A phenylalanine, set in a loop between another phenylalanine and an aspartate, marked the site studied on UPF0102 protein HMPREF1253_1062, from Bacillota. A neighboring helix and nearby strands completed the surface, and the binder was a nanobody. Nothing was tested at the bench, so the structures and all changes in binding are a model's predictions.

Target sequence: MNKYYGNLGEDIACNFLKNEGYEILDRNYRIINSEIDIIARDRATLVFVEVKTRNNENYGRAVEAVTDTKIKRIITGAKNYIYTKKFFDVSVRFDVIEVYLKSGKINHIKDAFSVL

Starting nanobody: QVQLQESGGGLVQAGGSLTLSCAVSGLTFSDYGMGWFRQAPGKEREFVAAIISSGGFTYYTDSVKGRFTISRDNAKNTVFLQMNSLKPEDTAVYYCAAARAGGFGRFDDPETYDYWGQGTQVTVSS

A model of the two together, with the target as the first chain:
């Protein structure tokens, strides 16, 4: 059931990004101990997106910040993606999208964390 | 006017070493990634090595890994290719090339590179 709501939240985030003019390059990119929810292009920038999904059954829980461990895993996955695609000297950004399923609210946090 | 000028080519015996240099002018060198390509007679130009604008990452085609080293000196606007353990199949015209950082080009695709040198011949004899 949480997997169903997570998938719905990712679908909503993906559509939001498309409407904002992003090109969706990949979803649920997996390597060992890493998964990136959405990989998108915003003009000349390669954007790695973590999606946080909420529903009313969880509204009493605090929004969990992206942990240092999760940040390291996302960065590792991003480096692997760049290497595998052979991108040369590409500009990179890491975003978080919070999706609130009942209200329909979306909070897009650009540049939520960085490699440096 | 952008200019890339290769030097250091020549005739060398198998097992020998050469260092190629490419002097770059007419651009802000630190904004560009650099690559080396080579072309043997009757073949298409092939990727050899690349280095990003900051110098922090390098890439090599499999056949040269462990033998060739790309480096750059941003103070001198120069990129280098140190070629060790040379083999007859390394014989080619070697070209340096420059690509503006921040794009979506592939390091091994000649179309990624905006500017090219005129080439320097490397000949490896038995």
């Amino acid at each position: 059931m949480n997997k169903y709501y997570g998938n719905l939240g990712e679908d909503i985030a993906c559509n939001f990004l498309k409407n904002e003019g992003y090109e969706i390059l990949d979803r649920n990119y997996r390597i060992i101990n890493s998964e990136i929810d959405i990989i998108a292009r915003d003009r000349a920038t390669l954007v790695f997106v973590e999606v946080k999904t909420r529903n009313n059954e969880n509204y009493g829980r605090a929004v969990e910040a992206v942990t240092d461990t999760k940040i390291k895993r996302i960065i590792t996955g991003a480096k692997n993606y760049i290497y595998t695609k052979k991108f040369f000297d590409v500009s990179v950004r890491f975003d978080v999208i919070e999706v609130y399923l009942k209200s329909g609210k979306i909070n897009h946090i650009k540049d939520a964390f960085s490699v440096l | 006017q952008v200019q890339l000028q290769e030097s250091g080519g020549g005739l060398v015996q198998a097992g020998g070493s050469l260092t190629l240099s490419c002097a770059v002018s007419g651009l802000t060198f630190s904004d560009y990634g650099m690559g080396w390509f080579r072309q043997a007679p009757g073949k298409e130009r092939e990727f050899v090595a690349a280095i990003i604008s900051s110098g922090g990452f390098t890439y090599y085609t499999d056949s040269v890994k462990g033998r060739f080293t790309i480096s750059r000196d941003n103070a001198k606007n120069t990129v280098f290719l140190q070629m060790n353990s040379l083999k007859p199949e390394d014989t080619a015209v070697y070209y340096c090339a420059a690509a503006r950082a921040g794009g979506f080009g592939r390091f091994d695709d000649p179309e990624t590179y905006d500017y090219w040198g005129q080439g320097t011949q490397v000949t490896v004899s038995s």

Numbering runs sequentially along each chain and follows no antibody scheme. The phenylalanine was the target's F88, enclosed by the nanobody's CDR2 and CDR3 loops. All mutations were in the nanobody, and each variant was made from the reference, the best design up to that point.

The first variant changed I to N at position 52 and Y to W at 59 in CDR2, with F to P at 107 and P to L at 110 in CDR3. Each of I52, Y59 and F107 had touched the target's F88. I52 also met D89, Y59 met Y83, and F107 lay against K86 and shared a backbone hydrogen bond with it. P110 had no lasting contact. Predicted binding improved, and this variant became the reference.

W59 hydrogen-bonded to the backbone of the target's Y83 and rested on Y83, K86 and F88. N52 kept only F88, P107 kept its side-chain contacts without the hydrogen bond, and L110 stayed clear. The binder's F57 now reached I82 and Y83, and its T112 reached F88. The broader indole and a loop stiffened by proline may both have helped, but their shares could not be separated.

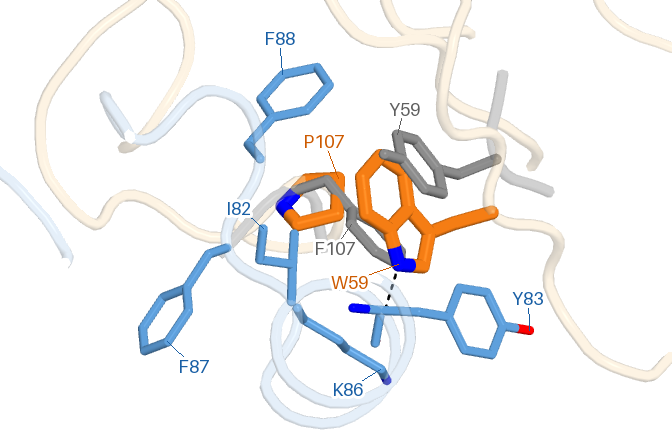
Y to W at 59 and F to P at 107 beside Y83, K86 and F88, with old side chains gray, new ones orange and target residues blue. Dashes in these pictures mark polar contacts in a single prediction; a bond that most other predictions lack is treated as absent in the text.

The second variant changed I to D at position 51, W to Y at 59, D to S at 108 and T to I at 112. I51 had grazed the target's F88, T112 had leaned on it, W59 had bonded to Y83, and D108 had formed a salt bridge with K86. Judged against the reference, the predicted hold was far looser. No reliable binding mode emerged. Losing the charge pair, or putting a charge in place of a hydrophobic residue, could each have been costly.

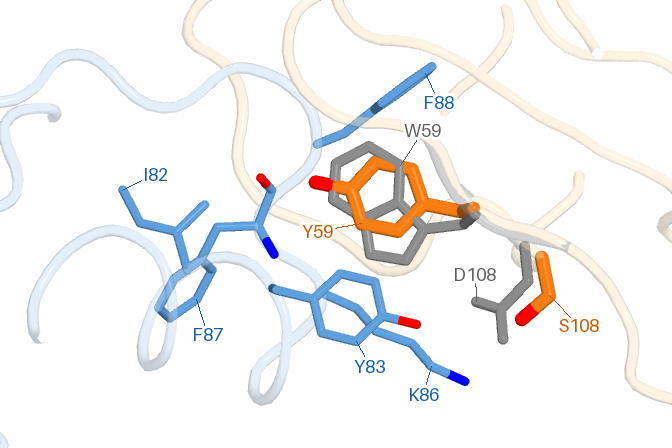
W to Y at 59 and D to S at 108, overlaid on the reference pose near the target's Y83, K86 and F88.

Next came A to I at position 50, which touched the target's F88, and R to Y at 106, which lay against the similarly charged K86. This variant ranked far lower for predicted binding and could not be placed with confidence. Any relief of charge repulsion was apparently outweighed, perhaps because isoleucine crowded F88.

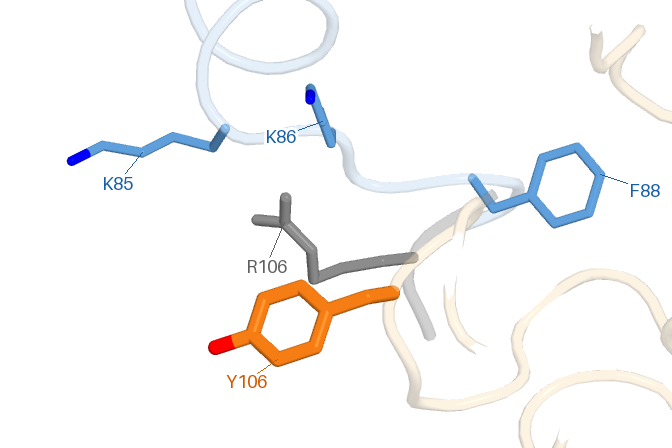
R to Y at 106, overlaid on the reference pose near the target's K85, K86 and F88.

The fourth variant paired N to T at position 52, beside the target's F88, with W to Y at 59, the residue spanning Y83, K86 and F88. Modelled binding deteriorated sharply, leaving the pose uncertain. Tyrosine lacks the indole NH that probably bonded to Y83, although the branched threonine may also have fitted poorly.

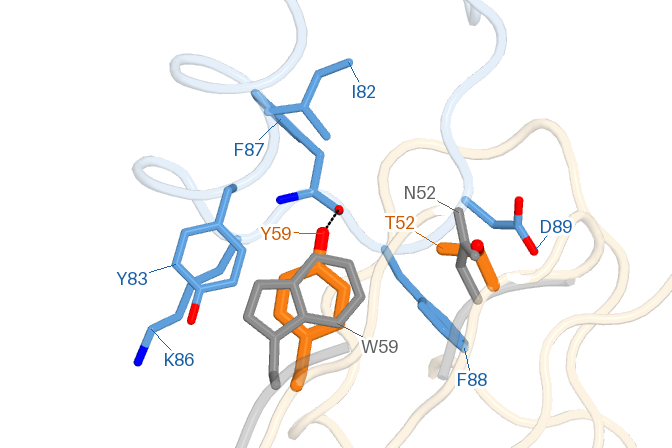
W to Y at 59 and N to T at 52 near the target's Y83, K86, F88 and D89.

A to S at position 50 was then combined with F to S at 57. A50 had met the target's F88, and F57 had covered K79, I82 and Y83 on the helix. The computed hold was much looser than the reference's, with no dependable pose. Both mutations put a small polar group against largely nonpolar surface, a plausible cause.

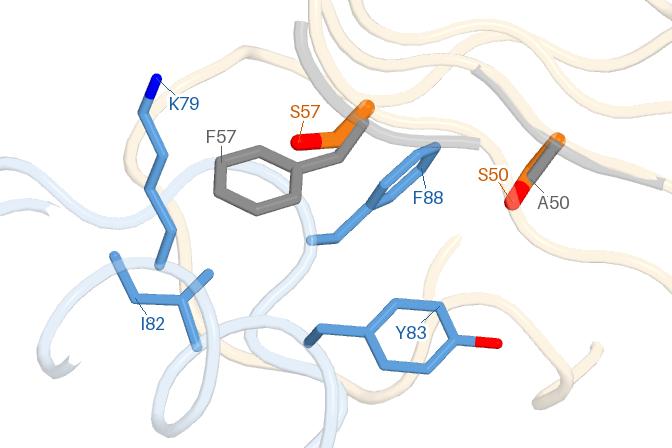
F to S at 57 and A to S at 50, overlaid on the reference pose near the target's K79, I82, Y83 and F88.

The sixth variant carried only F to A at position 104. This CDR3 ring had nestled among the target's R41, A44, T45, L46, F87 and V90. Benchmarked against the reference, the variant ranked far lower in predicted binding, and no convincing complex formed. A methyl group presumably could not fill the space, which suggested that F104 served as an anchor.

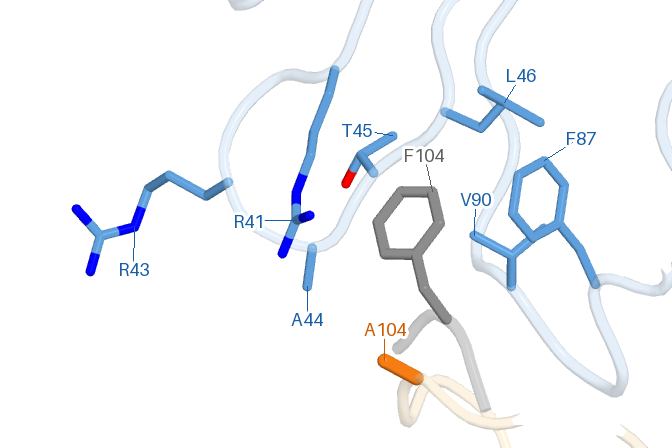
F to A at 104, overlaid on the reference pose among the target's R41, A44, T45, L46, F87 and V90.

Another single mutation, P to Q at position 107, replaced the ring resting on the target's K86 and F88. Predicted binding deteriorated. Glutamine kept both contacts and restored the backbone hydrogen bond to K86, while the binder's T112 lost touch with F88. Proline's restraint on the loop may have been worth more than that bond.

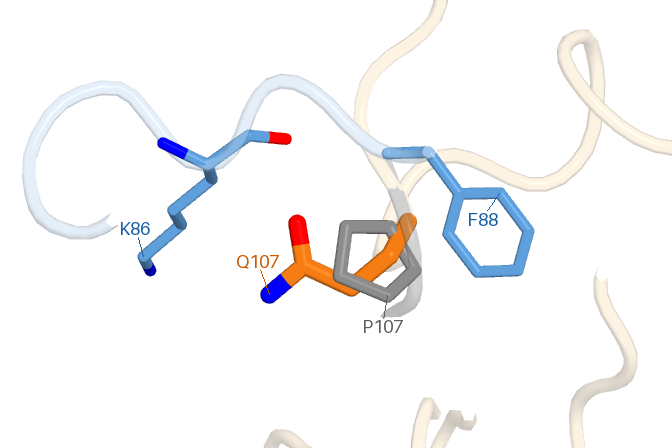
P to Q at 107 beside the target's K86 and F88.

The eighth variant changed W to Y at position 59, G to R at 102, R to P at 106 and P to Y at 107. W59 had bonded to the target's Y83, G102 had paired backbones with D89, and R106 and P107 had adjoined K86. Its expected hold was far looser, and its placement was unresolved. Replacing a glycine and shifting a proline could have reshaped CDR3, quite apart from the loss of the indole.

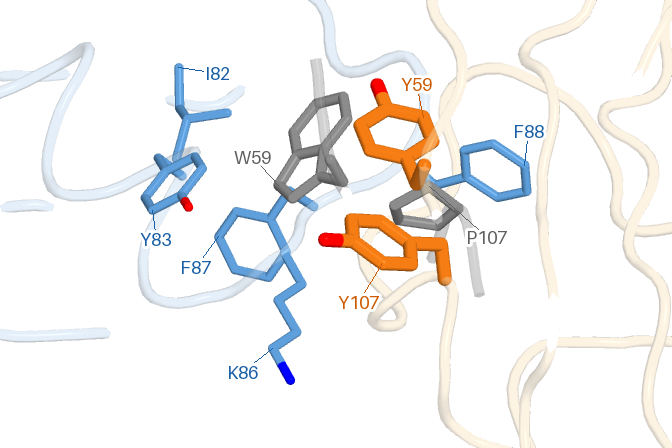
W to Y at 59 and P to Y at 107 near the target's Y83, K86 and F88.

N to L at position 52 and T to I at 112 altered two polar neighbors of the target's F88. The variant ranked well below the reference for predicted binding and lacked a trustworthy pose. Added hydrophobicity beside an aromatic ring did not suffice, possibly for reasons of shape. The starting design had accommodated isoleucine at 52, so the cause remained unclear.

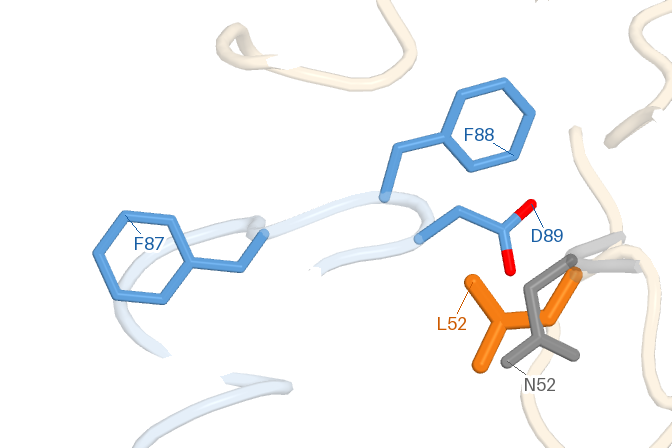
N to L at 52, overlaid on the reference pose near the target's F87, F88 and D89.

The tenth variant changed A to V at position 99, A to P at 101, R to P at 106 and P to Y at 107. A99 had touched the target's F88, A101 had touched D89, and the other two had met K86. Computed binding deteriorated greatly, and the model settled on no clear arrangement. New prolines may have distorted the CDR3 backbone that paired with the target's loop.

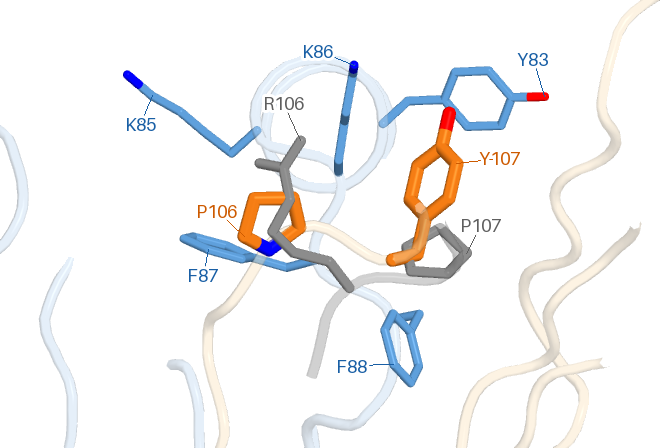
P to Y at 107 and R to P at 106 near the target's K85, K86 and F88.

Y to R at position 32, in CDR1, came with A to G at 101, R to F at 106 and P to K at 107. Y32 had brushed the target's D89, A101 had rested on it, and R106 and P107 had flanked K86. Against the reference, the predicted hold was much looser, with no credible pose. Lysine at 107 removed the proline and put positive charge near K86, either of which might have contributed.

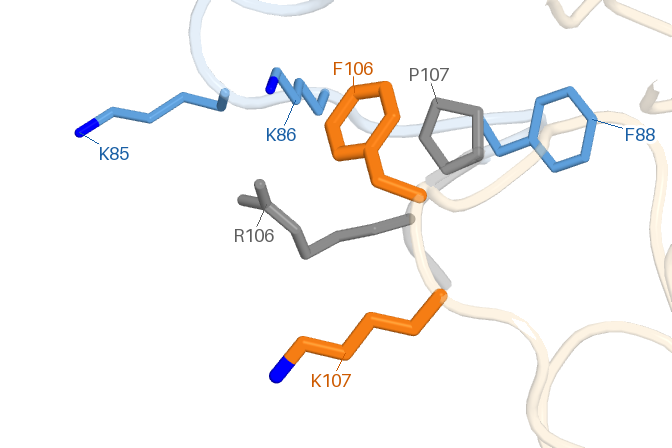
R to F at 106 and P to K at 107, overlaid on the reference pose near the target's K85, K86 and F88.

The twelfth variant changed G to A at position 103, which skimmed the target's A44, D89 and V90, and Y to L at 113, which touched F88. It ranked far lower for modelled binding, and its position on the target was in doubt. The turn leading into the binder's F104 may have needed glycine, or F88 may have preferred a flat ring at 113.

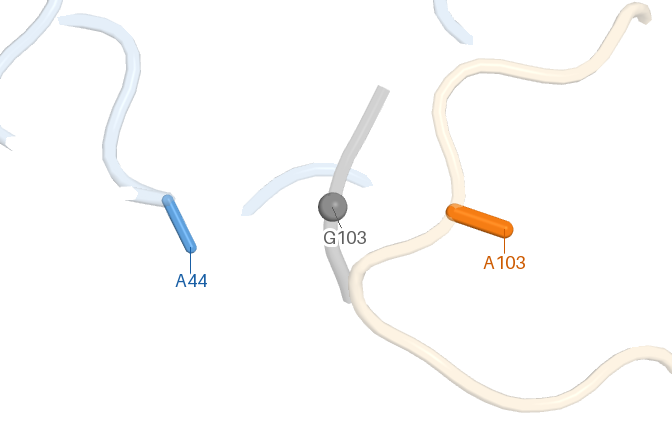
G to A at 103 beside the target's A44.

Y to S at position 32 and F to G at 57 removed a ring at the fringe of the target's D89 and another lying over K79, I82 and Y83. Predicted binding deteriorated severely, and no reliable complex was found. As with serine at 57, uncovering the helix was a likely cause, though neither variant tested that position alone.

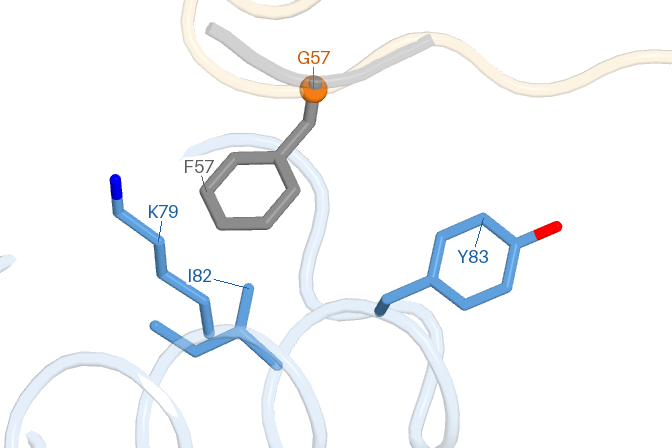
F to G at 57, overlaid on the reference pose near the target's K79, I82 and Y83.

The fourteenth variant carried F to L at position 29, a CDR1 residue with no persistent target contact. Judged against the reference, its predicted hold was firmer, and it became the new reference. Leucine made no lasting contact either, so the contacts did not explain the gain. An indirect effect on loop packing was possible.

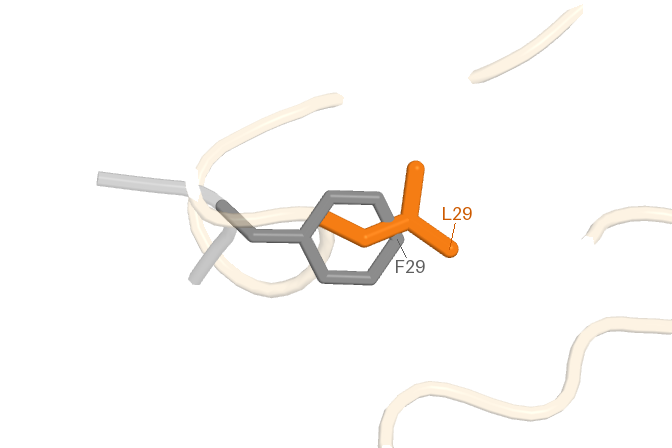
F to L at 29, with no target residue near enough to be drawn.

T to S at position 58, at the edge of the target's Y83, was joined by Y to H at 113, against F88. This variant ranked higher for predicted binding and took over as the reference. S58 still only grazed Y83, and H113 still met F88. Histidine preserved a flat ring in a smaller form, but the contacts did not reveal which mutation helped.

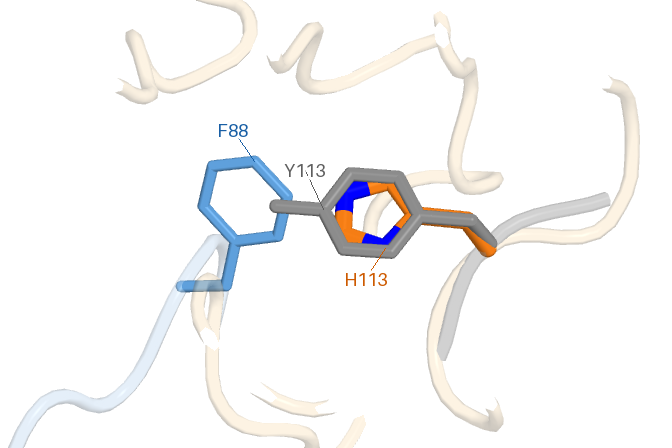
Y to H at 113 beside the target's F88.

The sixteenth variant changed G to L at position 33, N to A at 52, S to H at 54 and R to Q at 106. G33 had hydrogen-bonded through its backbone to the target's D89, S54 had brushed D89, N52 had met F88, and R106 had met K86. Expected binding deteriorated markedly, with no well-defined pose. Larger side chains at 33 and 54 may have crowded the aspartate.

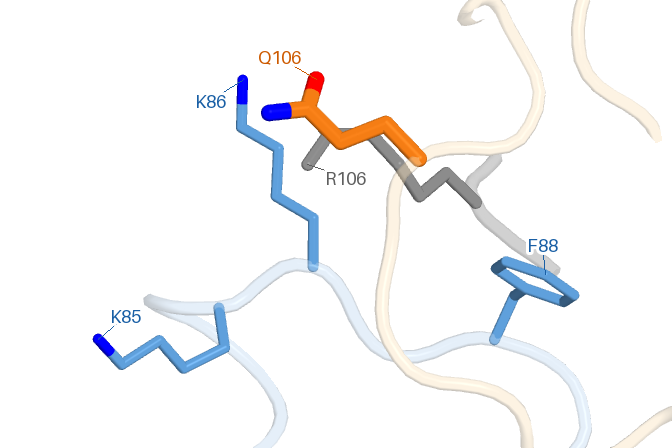
R to Q at 106 near the target's K85, K86 and F88.

G to N at position 33 was combined with S to G at 53, G to I at 105 and R to W at 106. G33 and S53 had hydrogen-bonded to the target's D89, G105 had paired backbones with F88, and R106 had adjoined K86. The modelled hold was far looser than the reference's, and the nanobody sat differently. N33 bonded to the target's S114, G53 lost contact, and I105 leaned on D89. W106 met K79 and I82 and paired backbones with D89 and V90. These new contacts apparently could not replace the original network.

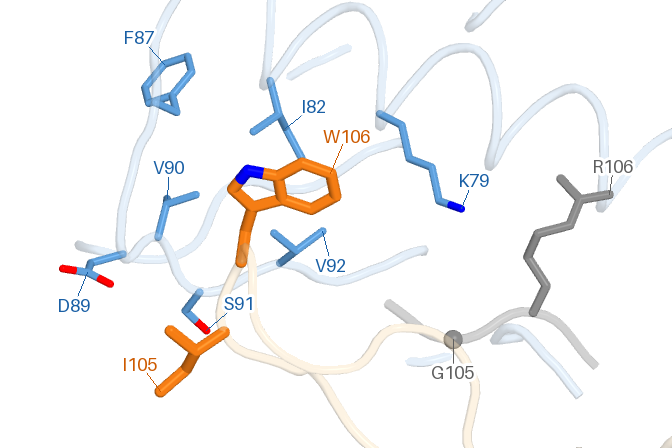
R to W at 106 and G to I at 105 near the target's K79, I82, D89 and V90, with the reference overlaid on the variant's pose.

P to L at position 107 revisited the residue against the target's K86 and F88. The variant ranked far lower for predicted binding. Like glutamine, leucine kept both contacts and gained the backbone hydrogen bond to K86. However, the binder's N52 parted from F88, W59 from F87 and R106 from K86. Since polar and nonpolar replacements both lost ground, proline's compact, constrained shape probably mattered most.

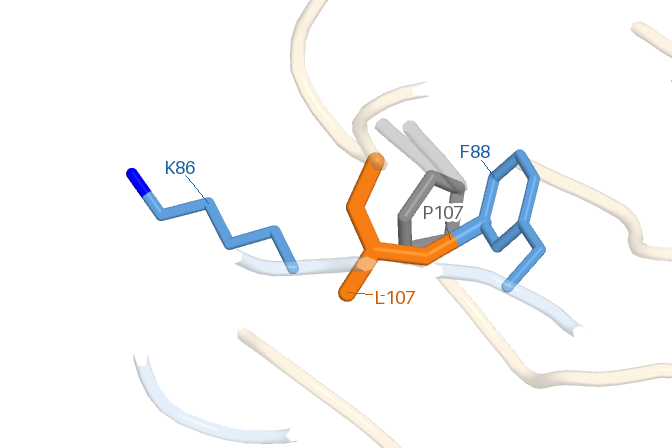
P to L at 107 beside the target's K86 and F88.

The best design was the fifteenth variant, which retained the mutations of the first and fourteenth. Its predicted binding was far better than that of the starting nanobody, and its interface was modelled with confidence.

Final nanobody: QVQLQESGGGLVQAGGSLTLSCAVSGLTLSDYGMGWFRQAPGKEREFVAAINSSGGFSWYTDSVKGRFTISRDNAKNTVFLQMNSLKPEDTAVYYCAAARAGGFGRPDDLETHDYWGQGTQVTVSS

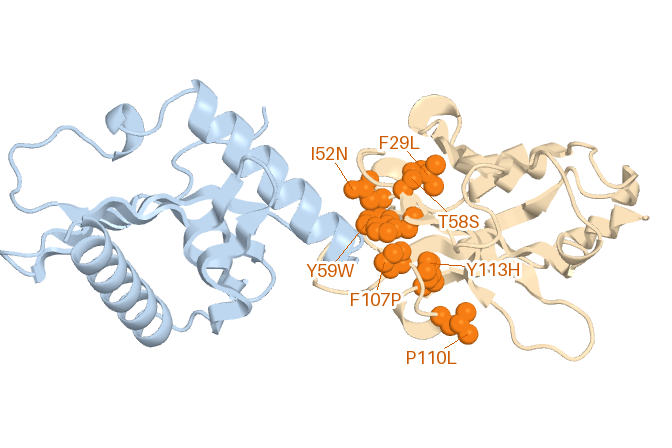
The final complex, with the target pale blue, the nanobody pale orange and side chains differing from the start as orange spheres.

The predictions favored a binder that enclosed the target's F88 with small residues, A50 and A99, alongside N52, W59, P107 and H113. They favored a large hydrophobic side chain at binder position 104, in the recess by the target's L46, F87 and V90, and aromatic residues at 57 and 59 against the helix. The target's D89 took hydrogen bonds from the binder's G33, S53 and G102, F88 paired backbones with G105, and K86 found an opposite charge in D108. Away from the interface, leucine was preferred to phenylalanine at 29.

The clearest changes to avoid were trimming F104 to alanine and replacing P107, as both were tested alone. Combined mutations argued more tentatively against enlarging the interface glycines, removing the ring at 57, returning to tyrosine at 59, or replacing R106 merely because it lay near a like charge.